Interviewer: The target is a MarR family winged helix-turn-helix transcriptional regulator from Eubacteriales: MDNNLTVSQAYVIDFICMEGKEKDIFQKDLEKEFDLKRSSVSLMLNNMEKSGLIQRVPVAEDARLKKIILTEKAIMLNKSISNAINSIENKLSENITLEEINVFYKVLDKIRNNLE

The starting binder is a nanobody: EVQLQESGGGLVQAGGSLRLSCAASGSLRGFLLLGWYRQAPGKQREVVAVILSGGKTKYVDSVKGRFTISRDNAKNTVYLQMNSLKPEDTAVYYCNVRYRNDLFRNEWGKGTLVTVSS

Modelled complex:
């Protein structure tokens, strides 16, 4: 993978592209969305910035807050990123029938109910 | 917490069509599975159709070729296009979301009634 793009980075770019239409995106949003520790997200963002995929920009009202924006490089990769994400996620259900999925979730729901 | 609201149900004659919508109050990013389920009077809720995070769709045999599940990512909405409706399709239709980051987490809508008259 010599395109400077990991699977995690692809998911982050996709998230910023979609959610960034509605609001400014901050590191906390990535921590919440991906259920990751602050230090893990910090490292990933540093690597993405070094790779030219994001910029972190102070907000006008509070320079301590830095919003995350996609660079033109990341935006131009968006279609390839979407295709790669879809391919990975389709593999999750490979050779699994709808009946098997339904049973799986019924069992999970029963386990959840037993634990409550 | 995401809240789901179904709409588009109603009374339709056999052979007719309806399009159900399920609007989410927030982002559905992180979903693993979005699904339509139905519950006829006196029966257990059954799966009808699902769309997986990669876009792959799966259907129960009784609706294949007649129903189509789809989503609009920008609107956080999932749809069920129901064609060639039969009286057996009469049920309350529910949408449901499951997440990859927490397999126990799911949200259900409140349902929308579909009645198919003969």
């Amino acid at each position: 993978m010599d395109n400077n793009l990991t699977v995690s980075q692809a998911y982050v770019i996709d998230f910023i592209c979609m959610e960034g239409k509605e609001k400014d995106i901050f590191q906390k949003d990535l921590e919440k969305e991906f259920d990751l520790k602050r230090s893990s997200v910090s490292l990933m963002l540093n690597n993405m910035e070094k790779s030219g995929l994001i910029q972190r920009v102070p907000v006008a009202e509070d320079a301590r807050l830095k919003k995350i924006i996609l660079t033109e490089k990341a935006i131009m990769l968006n279609k390839s990123i979407s295709n790669a994400i879809n391919s990975i996620e389709n593999k999750l259900s490979e050779n699994i029938t709808l009946e098997e999925i339904n049973v799986f979730y019924k069992v999970l729901d029963k386990i959840r109910n037993n634990l409550e | 917490e995401v809240q789901l609201q179904e709409s588009g149900g109603g009374l339709v004659q056999a052979g007719g069509s309806l399009r159900l919508s399920c609007a989410a109050s927030g982002s559905l990013r992180g979903f693993l599975l979005l699904g339509w389920y139905r519950q006829a009077p006196g029966k257990q809720r059954e799966v009808v159709a699902v769309i997986l995070s990669g876009g792959k769709t799966k259907y129960v045999d009784s609706v294949k070729g007649r129903f189509t599940i789809s989503r609009d990512n920008a609107k956080n909405t999932v749809y069920l296009q129901m064609n060639s409706l039969k009286p057996e399709d009469t049920a309350v239709y529910y949408c449901n979301v499951r997440y990859r980051n927490d397999l126990f987490r799911n949200e259900w809508g409140k349902g929308t009634l579909v009645t198919v008259s003969s």

Which site are we looking at?

Designer: A mostly helical surface. It includes the target's aromatic Tyr11, Phe15 and Phe34 and acidic Asp14 and Glu33, a largely polar stretch from Ser82 to Ser93, and hydrophobic residues between Leu98 and Ile111. Numbering is sequential along each chain, not by an antibody scheme. All structures and effects here are computed predictions, with nothing measured in a lab.

Interviewer: What does Arg29→Trp/Lys56→Arg do, in the binder's CDR1 and CDR2 loops?

Designer: The predicted effect is large and positive. The starting nanobody cannot be placed reliably on the target. Now Trp29 nestles against the target's Tyr11, Phe15, Met18, Glu33 and Phe34 and hydrogen-bonds to Asp14, a setting that suits a broad ring with an NH donor. Arg56 hydrogen-bonds to target Asn90 and Ser93. The mutations arrive together, so neither gets sole credit. This becomes the template, the best design so far, on which further mutations are made.

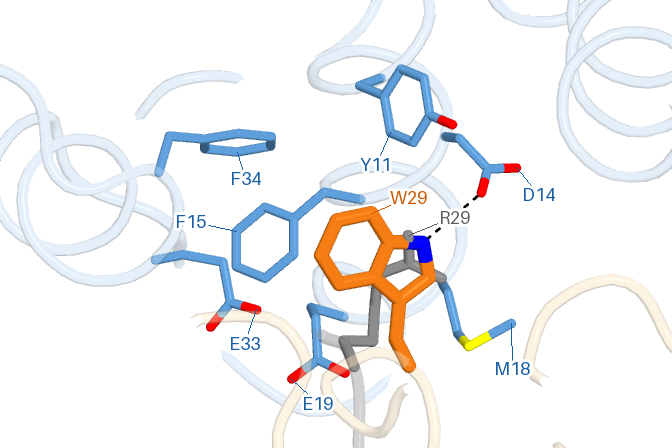
Arg29→Trp is shown with the old side chain in gray, the new one in orange, and target residues including Tyr11, Asp14, Phe15 and Phe34 in blue. Each close-up shows one of several predicted models, with close polar atoms joined by dashes; the text follows the consensus of the predictions, so the two can differ.

Interviewer: How about Gly54→Ser in CDR2?

Designer: Predicted affinity decreases. The glycine backbone hydrogen-bonds to target Glu89 and Asn90. Serine touches both and bonds to Asn90, but those backbone bonds disappear, as does one from the binder's Arg56. The loop may need glycine's small size or flexibility, and the template keeps it.

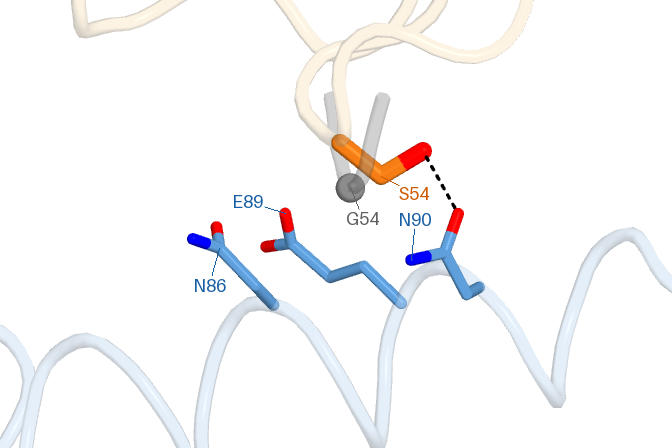
Gly54→Ser is shown beside target Asn86, Glu89 and Asn90.

Interviewer: And Ser53→Trp/Arg56→Tyr, in the same loop?

Designer: That design is predicted to bind more weakly and is dropped. Trp53 lies against target Ile85 and Glu89 but gives up serine's hydrogen bond to Glu89. Tyr56 stays on target Asn90 while losing the bonds to that residue's backbone and to Ser93. Trading hydrogen bonds for bulk may suit this polar stretch poorly, though the two effects cannot be separated.

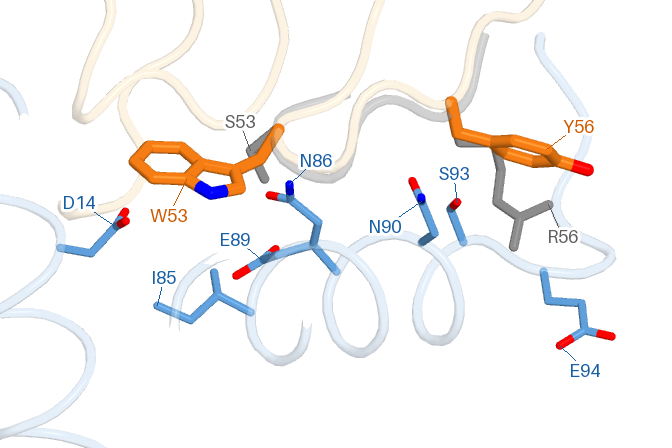
Ser53→Trp/Arg56→Tyr appears with target Ile85, Glu89, Asn90 and Ser93.

Interviewer: What comes of Tyr59→Lys, further along CDR2?

Designer: Predicted affinity is essentially unchanged, and the template stays. Either side chain only grazes target Leu98, which probably explains the tolerance. The binder's Gly54 loses its backbone bond to target Glu89 at no evident cost.

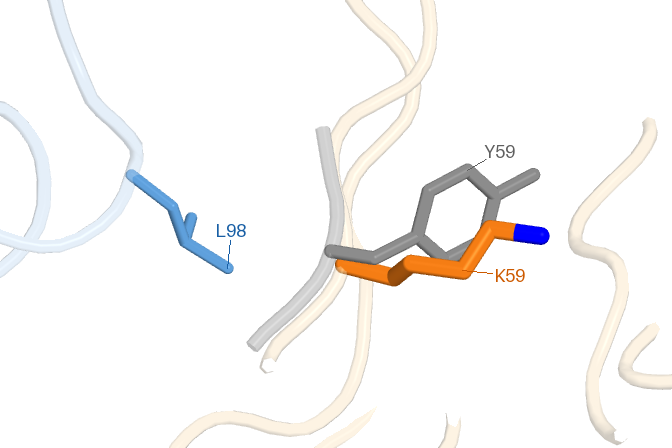
Tyr59→Lys is drawn next to target Leu98.

Interviewer: What about Leu103→Ile in CDR3?

Designer: The predicted effect is neutral. Both isomers rest against target Leu108, so the different branching seems to matter little. Leu103 remains.

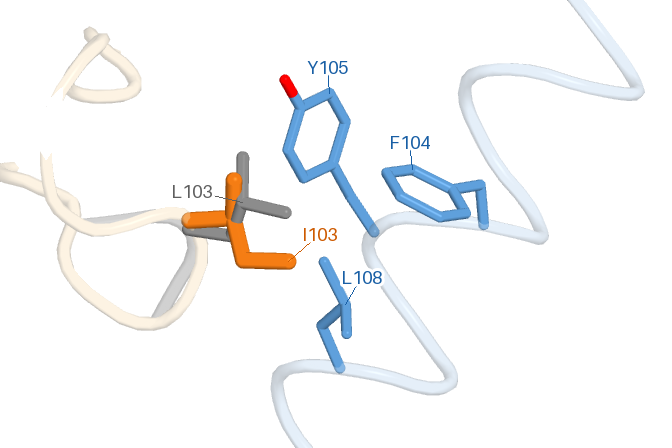
Leu103→Ile is shown with target Phe104, Tyr105 and Leu108.

Interviewer: How does Lys58→Asn in CDR2 fare?

Designer: It is predicted to bind about as tightly, so lysine stays. Asparagine keeps the contact with target Leu98 but loses Ile101 and a hydrogen bond to the Ile96 backbone. New contacts may compensate: the binder's Leu52 meets target Ile101, and its Arg56 settles against target Ser93.

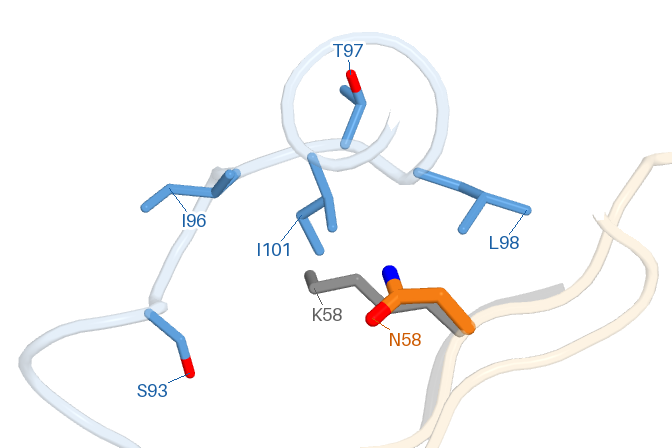
Lys58→Asn appears near target Ser93, Ile96, Leu98 and Ile101.

Interviewer: What happens with Ser53→Arg?

Designer: Predicted affinity increases, and Arg53 joins the template. Serine's hydrogen bond to target Glu89 gives way to packing against that residue, and the binder's Gly54 loses its bond there too. Meanwhile, the binder's Arg100 switches its salt bridge from target Glu89 to Glu33, also bonding to the Glu33 backbone. Added positive charge plausibly suits this acidic area, although Arg53 forms no salt bridge itself in this model.

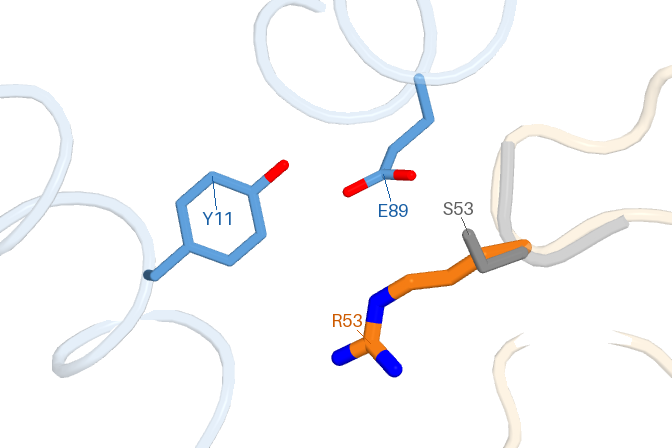
Ser53→Arg is drawn with target Tyr11 and Glu89.

Interviewer: And next door, Gly54→Leu?

Designer: The predicted effect is strongly negative, so glycine stays. Leucine presses against target Asn86 and Glu89, but the backbone bond to Asn90 goes. Its binder neighbours suffer too: Arg53 leaves Glu89, and Arg56 loses its hydrogen bonds with Asn90. Taken with the serine round, this suggests that a side chain here keeps the loop from lying close to the helix.

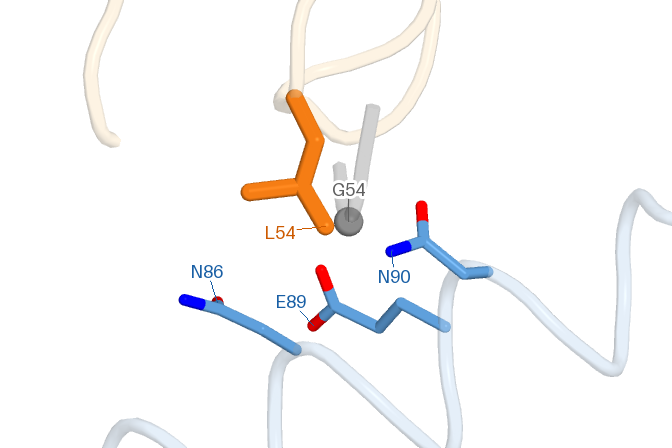
Gly54→Leu is shown beside target Asn86, Glu89 and Asn90.

Interviewer: What does Leu33→Glu do in CDR1?

Designer: The variant is predicted to bind more weakly and is set aside. Leucine only brushes target Ile101 and Tyr105, whereas glutamate packs against Tyr105 and hydrogen-bonds to it. However, the binder's Arg100 loses its hold on target Glu33. The new bond may not repay that loss, or the cost of stripping water from a carboxylate.

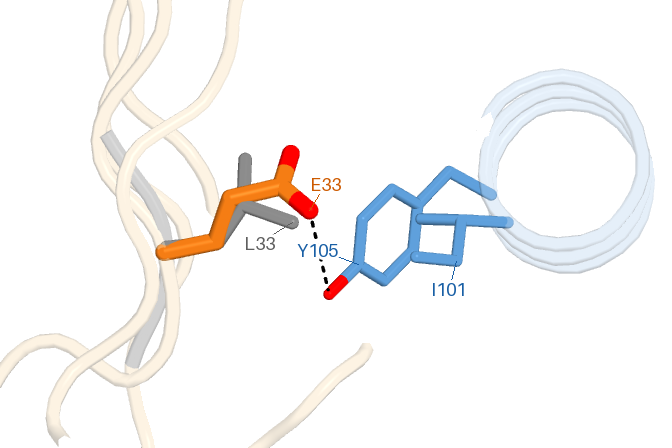
Leu33→Glu appears with target Ile101 and Tyr105.

Interviewer: And Ser27→Tyr, also in CDR1?

Designer: Predicted affinity decreases, so Ser27 remains. Its hydrogen bond to target Glu19 is replaced by simple packing. The binder's Arg53 gains a salt bridge to target Asp14, while its Arg100 lets go of target Glu33. A small hydroxyl side chain may fit better here, but those shifts blur the cause.

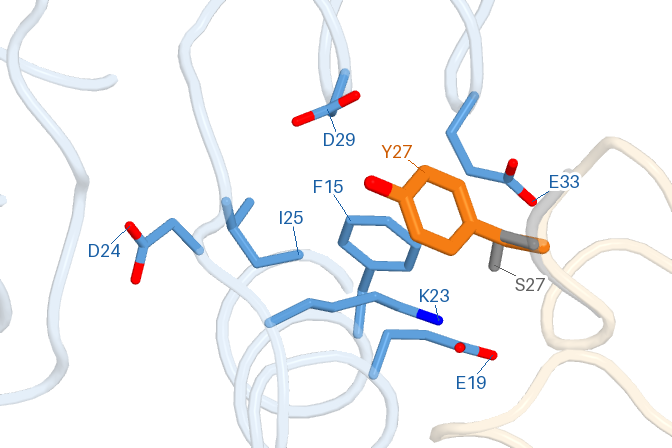
Ser27→Tyr is shown near target Phe15, Glu19 and Glu33, with the old binder overlaid on the new pose.

Interviewer: What about Asn101→Phe in CDR3?

Designer: This design is predicted to bind more tightly and becomes the template. Asparagine lies against target Glu33, while phenylalanine reaches Tyr11 and Phe34, aromatic rings that the binder's Trp29 also touches. Elsewhere, binder Arg53 gains a salt bridge to target Asp14 and a hydrogen bond to Ser82, and binder Leu32 meets target Glu89. Aromatic packing and these additions apparently outweigh binder Arg100 losing target Glu33.

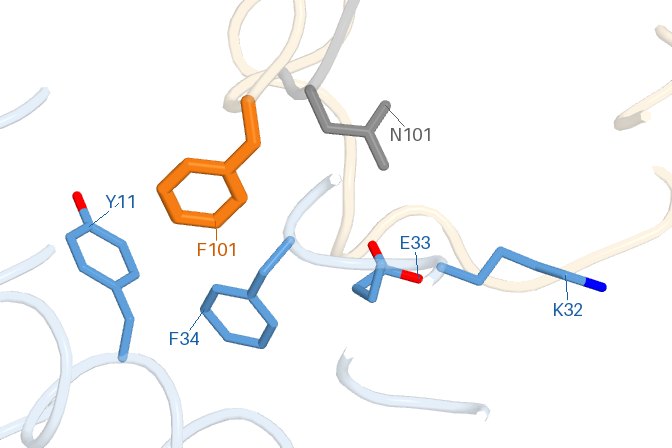
Asn101→Phe is drawn among target Tyr11, Glu33 and Phe34.

Interviewer: How does Arg98→His, in the same loop, compare?

Designer: There is no appreciable change in predicted affinity, and Arg98 stays. Histidine preserves the packing against target Tyr105 but drops the salt bridge to Asp109, which suggests that this bridge adds little.

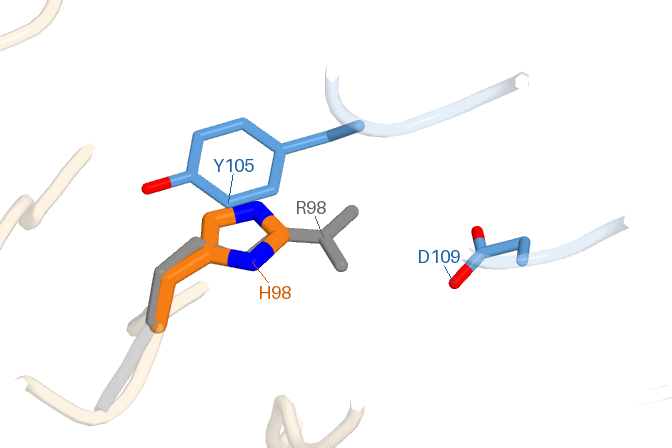
Arg98→His appears beside target Tyr105 and Asp109.

Interviewer: And Arg100→Glu/Leu103→Ile?

Designer: The predicted effect is negative, and neither is kept. In this template Arg100 touches target Tyr11 and again forms a salt bridge with Glu89. Glutamate instead puts a negative charge beside that acid, and the binder's Arg53 loses its links to target Asp14 and Ser82. Ile103 packs against target Leu108, which leucine now only skims. Since Leu103→Ile alone is neutral on an earlier template, charge repulsion is the likelier cause.

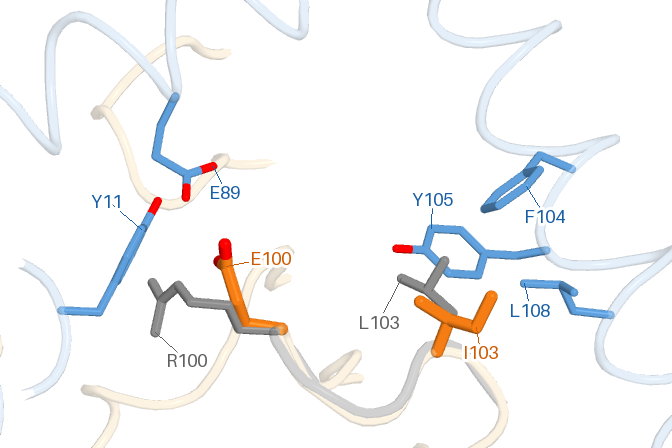
Arg100→Glu/Leu103→Ile is shown with target Tyr11, Glu89, Tyr105 and Leu108.

Interviewer: What follows from Phe101→Leu?

Designer: Predicted affinity decreases sharply, so Phe101 stays. Leucine still touches target Phe34 but no longer Tyr11, and new packing by the binder's Leu52 and Leu103 does not make up for it. Hydrophobicity alone seems insufficient: spanning both target rings probably takes a larger, flat side chain.

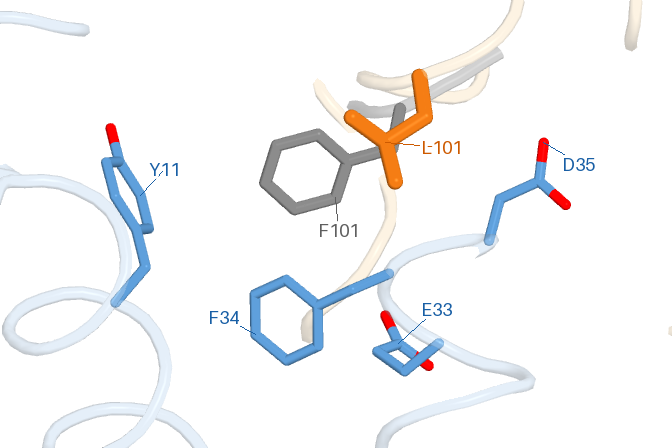
Phe101→Leu is drawn near target Tyr11, Glu33 and Phe34.

Interviewer: Back in CDR2, what about Arg56→Asn?

Designer: Predicted affinity holds about level, leaving the template as it is. Asparagine remains against target Asn90 without arginine's hydrogen bonds to Asn90 and Ser93, while the binder's Leu103 closes on target Leu108. Those bonds look important in the structure, yet appear dispensable here.

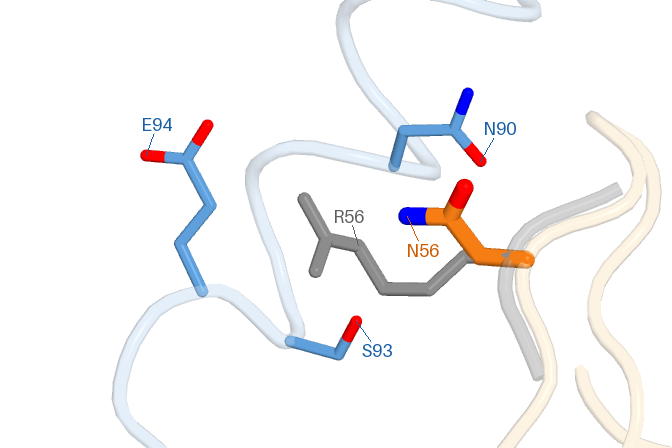
Arg56→Asn appears with target Asn90, Ser93 and Glu94.

Interviewer: What does Leu33→Arg/Phe104→Leu do, across CDR1 and CDR3?

Designer: That variant is predicted to bind much more weakly and is discarded. Arg33 makes fuller contact with target Tyr105 than leucine does. Leu104 retains phenylalanine's contacts with target Leu108, Ile111 and Arg112, but loses the backbone bond to Arg112. The binder's Gly54 and Arg56 also lose their hydrogen bonds to target Asn90. Either mutation, or both, could be responsible.

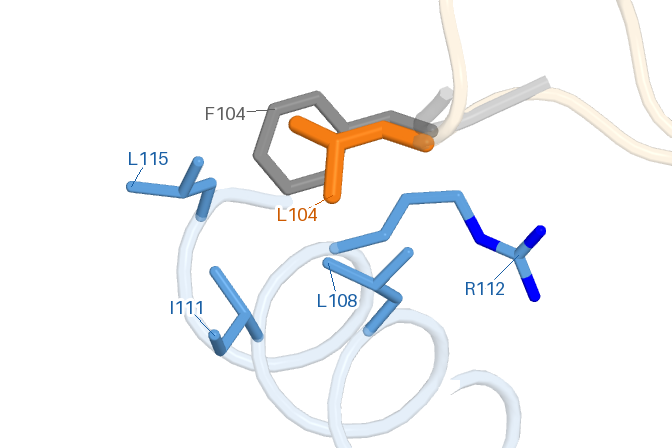
Phe104→Leu is shown beside target Leu108, Ile111 and Arg112.

Interviewer: And Lys58→Phe?

Designer: Its predicted effect is negative, so lysine is retained. Both residues lie against target Ser93, Leu98 and Ile101, but the ring cannot make lysine's hydrogen bonds to the Ser93 and Ile96 backbone. Binder Arg56 gains contact with target Ser93, while binder Leu32 leaves target Glu89. Asparagine is tolerated without those bonds, so the trouble may be a bulky nonpolar ring beside polar backbone groups.

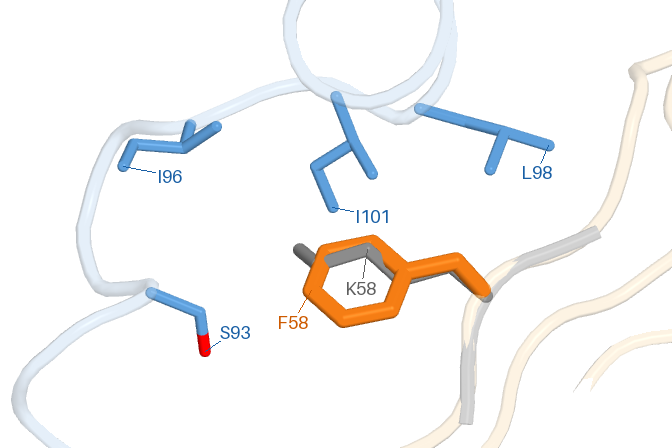
Lys58→Phe is drawn with target Ser93, Ile96, Leu98 and Ile101.

Interviewer: Which design comes out best overall?

Designer: The one carrying Arg29→Trp/Ser53→Arg/Lys56→Arg/Asn101→Phe. It has a confidently modelled interface and is predicted to bind far more tightly than the start.

Its sequence is: EVQLQESGGGLVQAGGSLRLSCAASGSLWGFLLLGWYRQAPGKQREVVAVILRGGRTKYVDSVKGRFTISRDNAKNTVYLQMNSLKPEDTAVYYCNVRYRFDLFRNEWGKGTLVTVSS

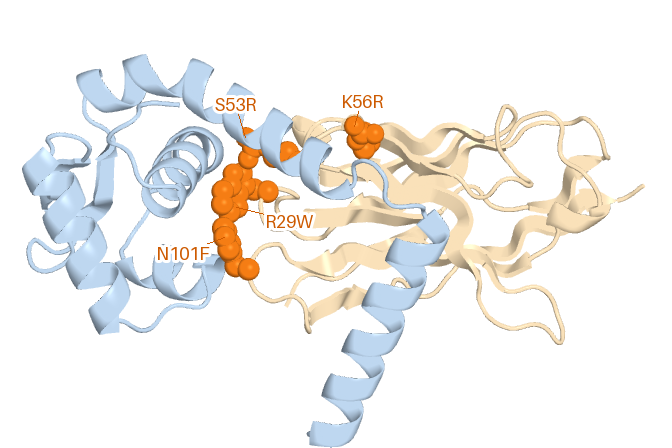
The whole final complex shows the target in pale blue and the binder in pale orange, with side chains that differ from the start as orange spheres.

Interviewer: So what does this target want from a binder?

Designer: The predictions favor aromatic rings against the target's Tyr11 and Phe34. At binder position 101, phenylalanine beats both asparagine and leucine. Trp29 covers the same patch and bonds to target Asp14, though its contribution is never isolated. The binder's Phe104 covers a second patch at target Leu108 and Ile111, also without a separate test.

Near target Asp14 and Glu89, they favor positive charge: arginine at binder position 53 and probably at 100. They also favor glycine at 54, whose backbone bonds to target Asn90, serine at 27 and a polar side chain at 58. Binder positions 56, 59, 98 and 103 each tolerate a single substitution.

They argue against a side chain at binder position 54, glutamate at 33 and probably at 100, and aromatic rings at 27 or 58. Rings appear to pay off where they meet the target's own rings, while its polar and acidic groups seem better served by polar or positively charged partners.